The target was a VRR-NUC domain-containing protein from Flavobacteriaceae.

Target sequence: MSEYTEHKAIANYIKMQYPKVIFTSDSSGIRLSIGNAKKMLALKAKYKIPDLIILHPNNDYNGLIIEIKEKSKTPYLKNGNLSTNKHIQEQNKTLEILNINGYKAVFGVGFNECKEIIDNYLKTK

Starting minibinder sequence: MSREERRRELEEKMRILRRQIRRALRNIERGAEGGNTDALIIFLQILIILIAAFRELEEEMRRSS

Predicted starting complex, target first:
Amino acid sequence: MSEYTEHKAIANYIKMQYPKVIFTSDSSGIRLSIGNAKKMLALKAKYKIPDLIILHPNNDYNGLIIEIKEKSKTPYLKNGNLSTNKHIQEQNKTLEILNINGYKAVFGVGFNECKEIIDNYLKTK
Amino acid sequence: MSREERRRELEEKMRILRRQIRRALRNIERGAEGGNTDALIIFLQILIILIAAFRELEEEMRRSS
């Protein structure tokens, strides 16, 4: 399943299971009315935020941000360590900055992993 | 869902987003003080998303009034 298809499936899951939750996704989330400015800023950013953002805080975090990966492009080596690939390292640095600043920011590999992350986050009040 | 329930849901979501916008602004201020331009740009991206989400809810609230 491609990353686009994973994003769409996850967005539909949130819409159906958590209809009161505020989230963004390119395929079915809130349409950004300042899209040109966002695109310009993102093109210049070395560290680009992921497209899946749950804007609801819980007791522990200001929001949940997931860099969705299809299983064939997992960010992890077989030993469990993060890949040394430059793109993956840049994505991980973005997630680290978000976590230091109060967001839960993680990779999510495939639909089932992302579903579990979302469910656990939204169960925490 | 009644019109009143929908309006109250929109008001609650907008309160959440206002608080989130203030938090993003605080993160931008910290990045500026520390000279951390990567954090600044990351939280500018978040702020743009929050503002867009808030504007969408404002539009929806206007239609439900």

Every structure and every effect on binding described here was computed by a predictive model, and none was measured.

The first variant put phenylalanine in place of Glu9 on the binder's first helix, with glutamate in place of Leu50 and leucine in place of Ala52 on its second. It scored below the starting design. Phe9 gained contact with the target's Lys20, but Leu52 lost alanine's packing against target Leu32 and Ile34. Glu50 set a charge against the target's hydrophobic Leu55, probably a poor match.

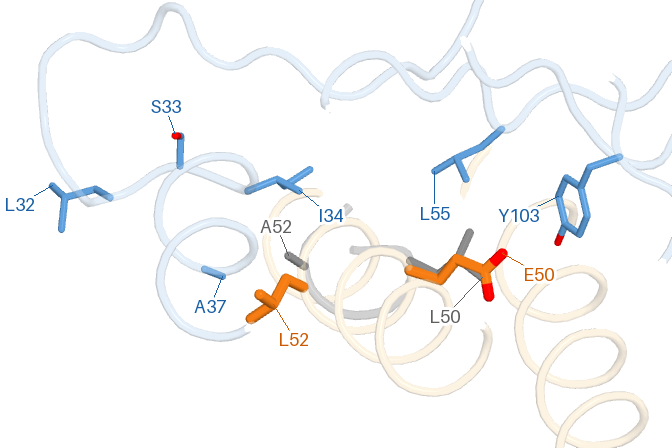
Leucine in place of Ala52 and glutamate in place of Leu50 near target Leu32, Ile34 and Leu55, with old side chains gray, new ones orange and target residues blue. In every panel, a dashed line is a polar contact in that particular model; the text follows the consensus of the predictions, so the two can differ.

Proline in place of Arg23, valine in place of Ile41 and methionine in place of Arg55 left predicted binding about the same. Pro23 gave up arginine's hydrogen bond to the target's Asn62 but still touched it, suggesting that the bond was dispensable. Val41 kept the contact with target Ala45, and binder position 55 stayed off the interface.

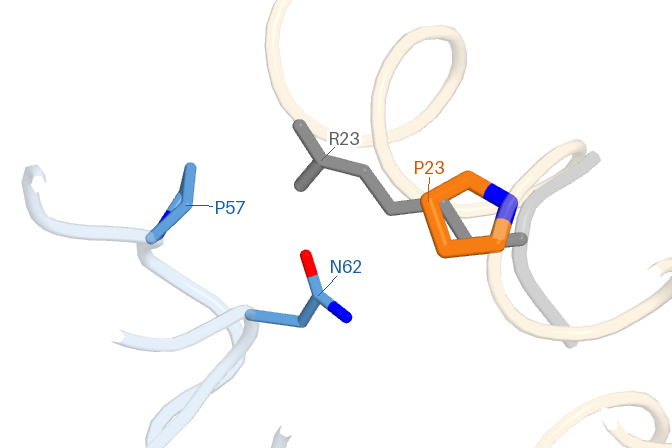
Proline in place of Arg23, with target Pro57 and Asn62.

Aspartate in place of Glu9, together with arginine in place of Gln20, was predicted to impair binding. Either acid only grazed the target's Lys20. Gln20 had hydrogen-bonded to the target backbone at Leu55 and Asn62, whereas arginine engaged only Asn62, perhaps fitting this loop less well.

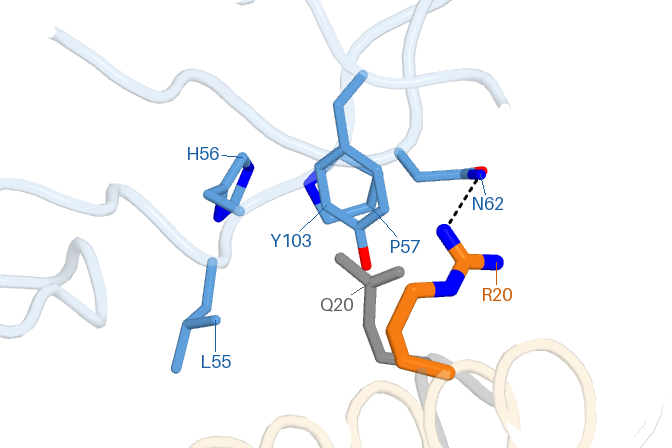
Arginine in place of Gln20, with target Leu55, Pro57 and Asn62.

With lysine in place of both Ile16 and Ala52, the binder again scored below the starting design. Ile16 had rested on the target's Ile22, His56 and Pro57, and Ala52 on its Leu32 and Ile34. Neither lysine found a stable partner, as might be expected of charged groups facing largely nonpolar surfaces.

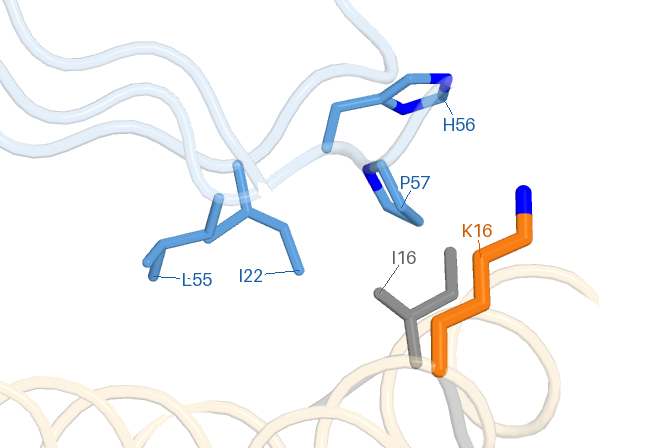
Lysine in place of Ile16, with target Ile22, His56 and Pro57.

Glutamine in place of Arg30 and valine in place of Ile48 made little difference to predicted binding. The hydrogen bond from Arg30 to the target's Asn101 disappeared, and the shorter Val48 only brushed target Ile34. Neither original contact appeared essential.

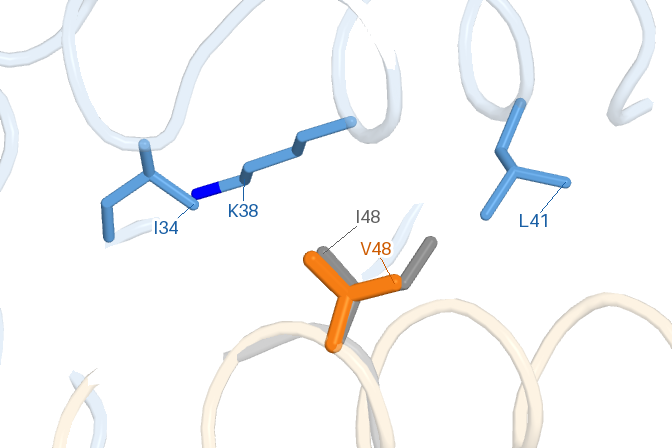
Valine in place of Ile48, with target Ile34, Lys38 and Leu41.

Isoleucine in place of Met14 and phenylalanine in place of Gln20 were predicted to improve binding, and this variant became the current lead. Binder position 14 lay away from the target throughout. Phe20 traded glutamine's backbone hydrogen bonds for broad packing against the target's Leu55, His56, Pro57, Asn62, Gly63 and Tyr103. Covering this patch with an aromatic ring was the likelier source of the gain.

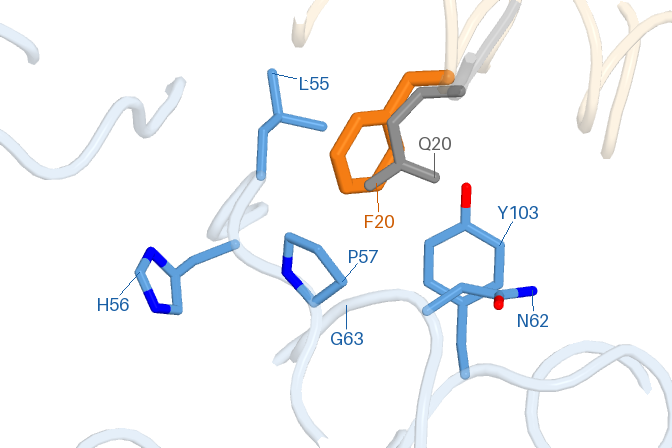
Phenylalanine in place of Gln20, with target Leu55, His56, Pro57, Asn62 and Tyr103.

A variant with serine in place of Glu9 and alanine in place of Ile49 scored level with the current lead. Ser9 lost a salt bridge that glutamate had by then formed with the target's Lys20. Ala49 withdrew from target Leu32 and Ile49 and only skimmed Thr24, so bulk at this binder position seemed unnecessary.

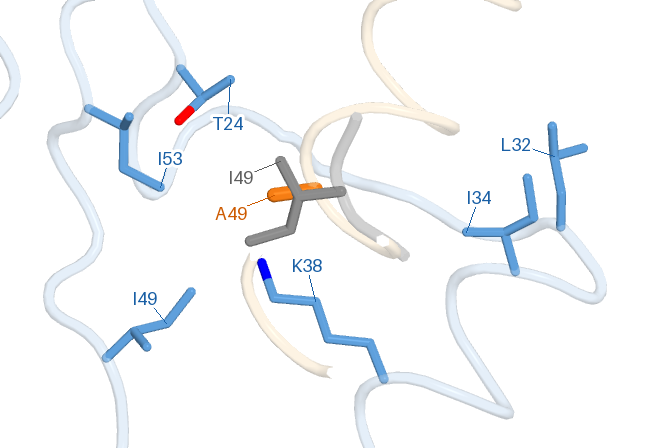
Alanine in place of the binder's Ile49, with target Thr24, Leu32 and Ile49.

Phenylalanine in place of both Gln45 and Ala52, with threonine in place of Ile48, was predicted to impair binding. All three made new contacts: Phe45 with the target's Met40 and Lys44, Thr48 with Met40, and Phe52 with Ile30. However, Gln45 had hydrogen-bonded to the target backbone at Tyr47 and Ile49, which a phenyl ring cannot do. That loss may have outweighed the added packing.

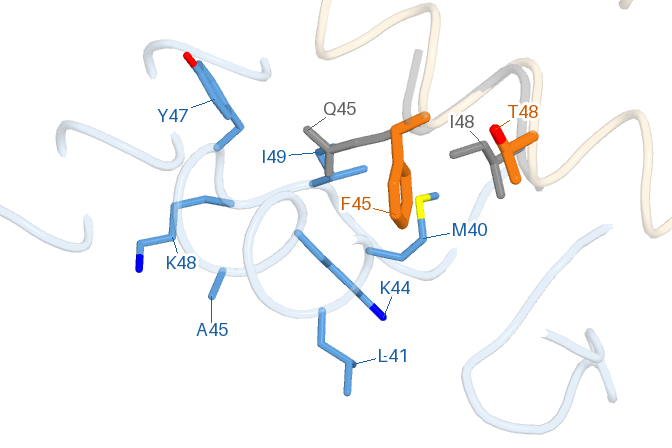
Phenylalanine in place of Gln45 and threonine in place of Ile48, with target Met40, Lys44, Tyr47 and Ile49.

Methionine in place of Phe43 and arginine in place of Gln45 also scored below the current lead. The Phe43 ring had lain against the target's Leu98, Asn101 and Tyr103, while methionine reached only Asn101. Arg45 kept the backbone hydrogen bond to target Tyr47 but lost the one to Ile49. Either substitution could have been responsible.

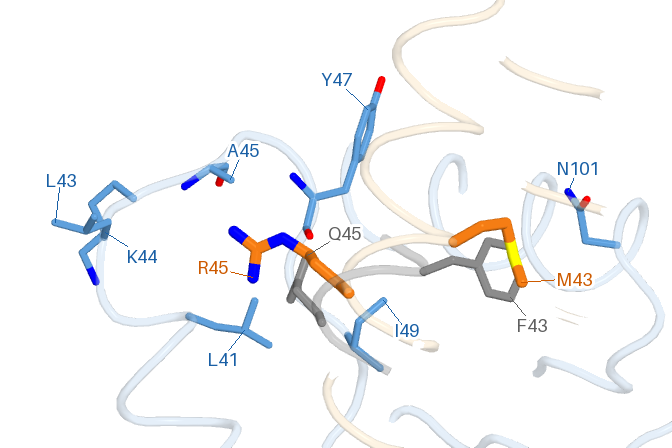
Arginine in place of Gln45 and methionine in place of Phe43, with target Tyr47, Ile49 and Asn101.

The variant with serine in place of Ile41 and arginine in place of Ala53 scored above the current lead and replaced it. The contacts offered little explanation. Ser41 loosened the contact with the target's Ala45, and Arg53 left target Ile30 for a faint touch on Ile22 and Phe23, although the binder's Lys13 regained its packing on target Lys20.

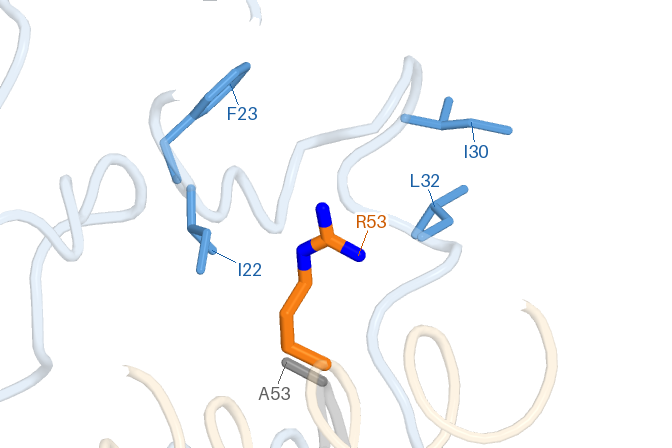
Arginine in place of Ala53, with target Ile22, Phe23 and Ile30.

Predicted binding was essentially unchanged by arginine in place of Lys13 and asparagine in place of Gly31. Arg13 stayed on the target's Ile22 and exchanged contact with Lys20 for a hydrogen bond to the Pro19 backbone. Asn31 added a hydrogen bond to target Asn101. Such exposed bonds compete with water, which may explain the lack of benefit.

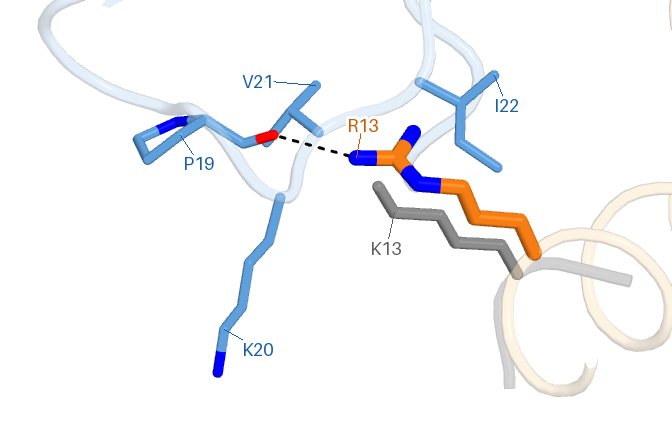
Arginine in place of Lys13, with target Pro19, Lys20 and Ile22.

Phenylalanine in place of Leu17 and arginine in place of Asp38 scored about even with the current lead. Phe17 settled against the target's Ile22 and Leu55. Arg38 formed a salt bridge with target Glu90 and a hydrogen bond with Thr94, but also approached the positive Lys93. That repulsion, and the binder's Ile42 losing contact with target Tyr47, may have offset the gains.

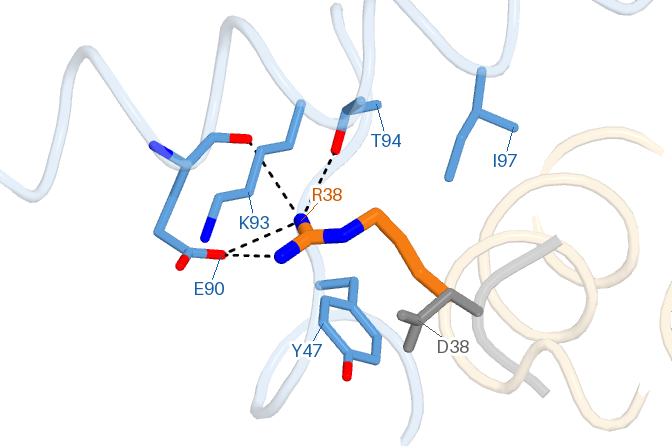
Arginine in place of Asp38, with target Tyr47, Glu90, Lys93 and Thr94.

Arginine in place of Lys13, this time with isoleucine in place of Phe43, scored far below the current lead. Arg13 again bonded to the target's Pro19 backbone. Ile43 lost the ring's contacts with target Leu98 and Tyr103, and the binder's Phe20 also came away from Tyr103. Because Arg13 had been tolerated earlier, the smaller, branched side chain at 43 was the more probable cause.

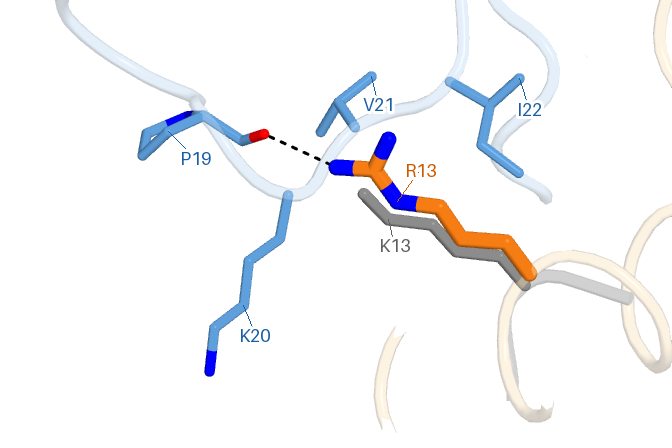
Arginine in place of Lys13, with target Pro19, Lys20, Val21 and Ile22.

Isoleucine in place of Leu50 and methionine in place of Arg53 had no clear effect on predicted binding. Ile50 met the target's Leu55 as leucine had, and Met53 lay against target Thr24, Ile30 and Leu55. Meanwhile the binder's Ile49 lost Thr24, so packing may have been redistributed more than increased.

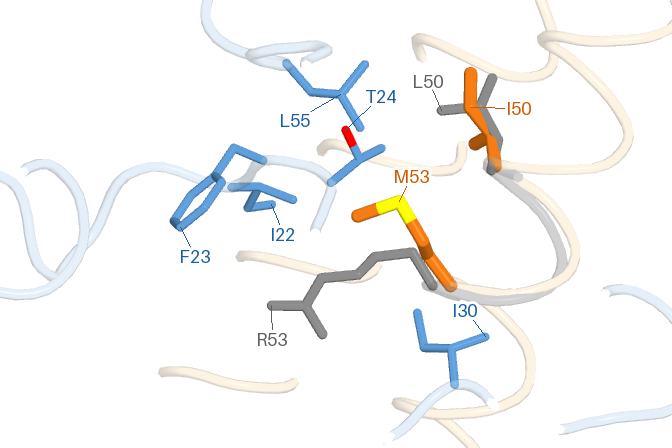
Methionine in place of Arg53 and isoleucine in place of Leu50, with target Thr24, Ile30 and Leu55.

Threonine in place of Ile49, glycine in place of Leu50 and histidine in place of Arg53 were together predicted to improve binding, and all were carried into the current lead. His53 nestled against the target's Ile22, Thr24, Ile30 and Leu55 and hydrogen-bonded to Thr24. Thr49 retained only target Thr24, and Gly50 largely vacated Leu55, which the binder's Leu17 now contacted more fully. The smaller residues plausibly made room for a ring offering both packing and a polar partner, though no substitution was isolated.

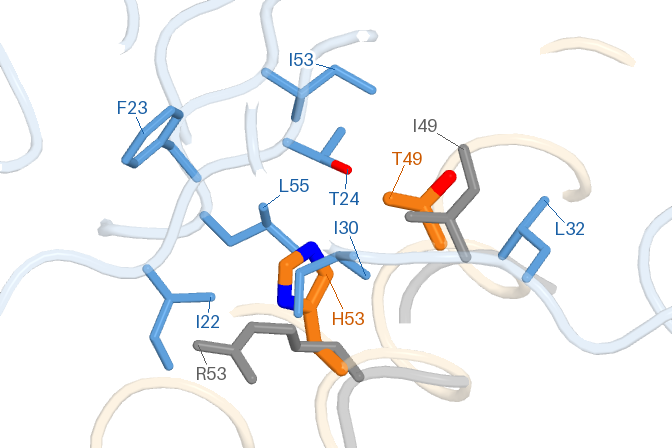
Threonine in place of the binder's Ile49 and histidine in place of Arg53, with target Ile22, Thr24, Ile30 and Leu55.

Valine in place of Ile42, with arginine in place of Gln45, was predicted to impair binding. Ile42 had filled a largely hydrophobic site formed by the target's Tyr47, Ile49, Thr94, Ile97 and Leu98, but valine, one carbon smaller, reached only the last two. Arg45 lost glutamine's hydrogen bonds to the target backbone. Both losses probably mattered.

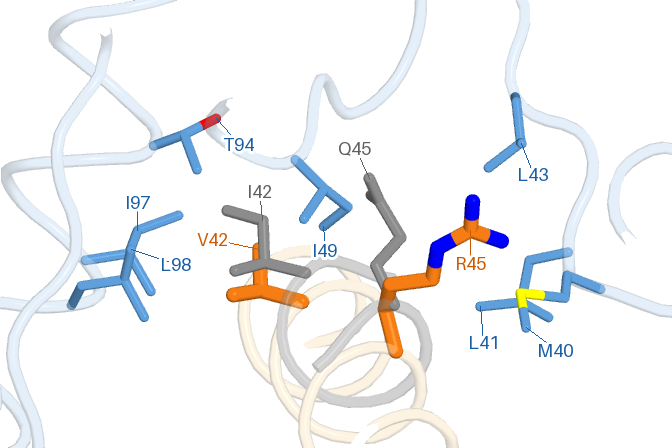
Valine in place of Ile42 and arginine in place of Gln45, with target Met40, Ile49, Thr94, Ile97 and Leu98.

Arginine in place of Lys13 and tyrosine in place of Phe20 scored below the current lead. Arg13 bonded to the target backbone at Pro19 and Lys20. Tyr20 kept target Leu55 and Pro57 and reached Ile53, but its hydroxyl found no hydrogen bond, and the binder's Asn27 lost its bond to target Tyr103. An unpaired polar group in this patch may have been costly.

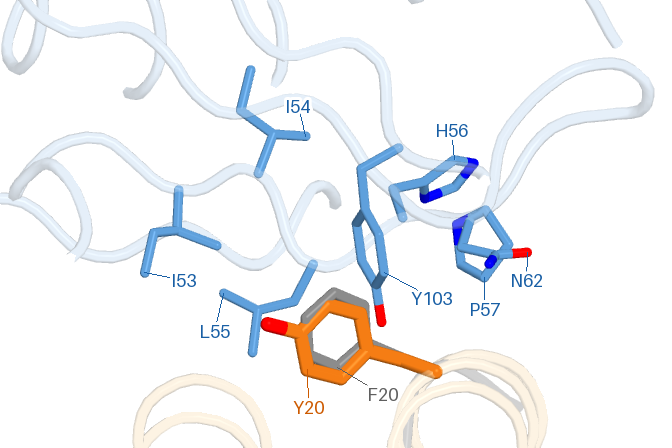
Tyrosine in place of Phe20, with target Ile53, Leu55, Pro57 and Tyr103.

Histidine in place of Phe20 and methionine in place of Phe43 were predicted to impair binding. His20 kept the target's Leu55 and Pro57 and added hydrogen bonds to Asn62, while Met43 touched Asn101, as phenylalanine had in the current lead. The binder's Arg23 lost its bond to target Asn62, and Asn27 its bond to Tyr103, so the new bonds may merely have displaced old ones. The contacts did not settle which substitution was responsible.

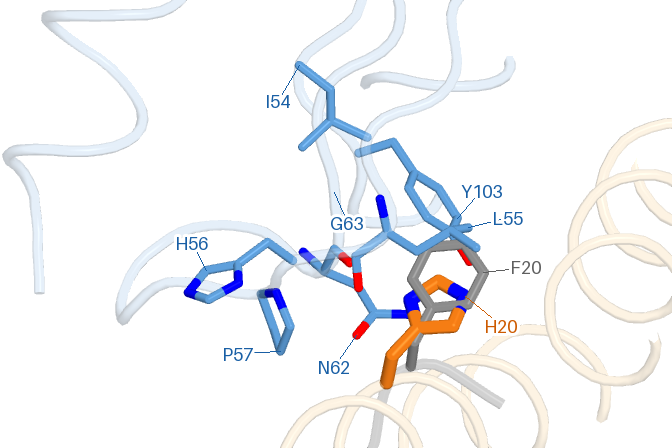
Histidine in place of Phe20, with target Leu55, Pro57, Asn62 and Tyr103.

The best design overall carried Ile14, Phe20, Ser41, Thr49, Gly50 and His53. It scored far above the starting design, and its interface was predicted with confidence.

Final sequence: MSREERRRELEEKIRILRRFIRRALRNIERGAEGGNTDALSIFLQILITGIAHFRELEEEMRRSS

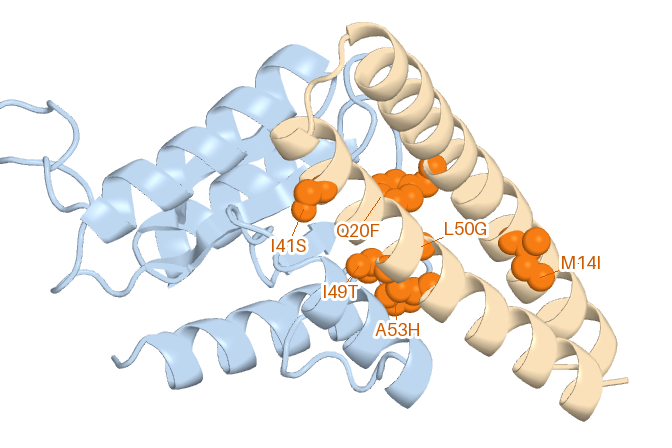
The final complex, with the target pale blue, the binder pale orange and the side chains that differ from the start as orange spheres.

On the binder's first helix, the predictions favored phenylalanine at 20, over the target's Leu55 and Pro57, with nonpolar residues at 16 and 17 alongside. On the second helix, they favored isoleucine at 42 in the site around target Ile49 and Leu98, phenylalanine at 43 beside Asn101, and glutamine at 45 to bond with the backbone of Tyr47 and Ile49. They also favored histidine at 53 against target Thr24 and its hydrophobic neighbors, accompanied by small residues at binder positions 49 and 50.

Since substitutions always came in groups, these preferences were inferences. The predictions argued against polar rings or arginine at binder position 20, lysine at 16, glutamate at 50, larger residues at 52, and replacing Ile42, Phe43 or Gln45. Extra hydrogen bonds and salt bridges at the edges of the interface brought no evident predicted benefit.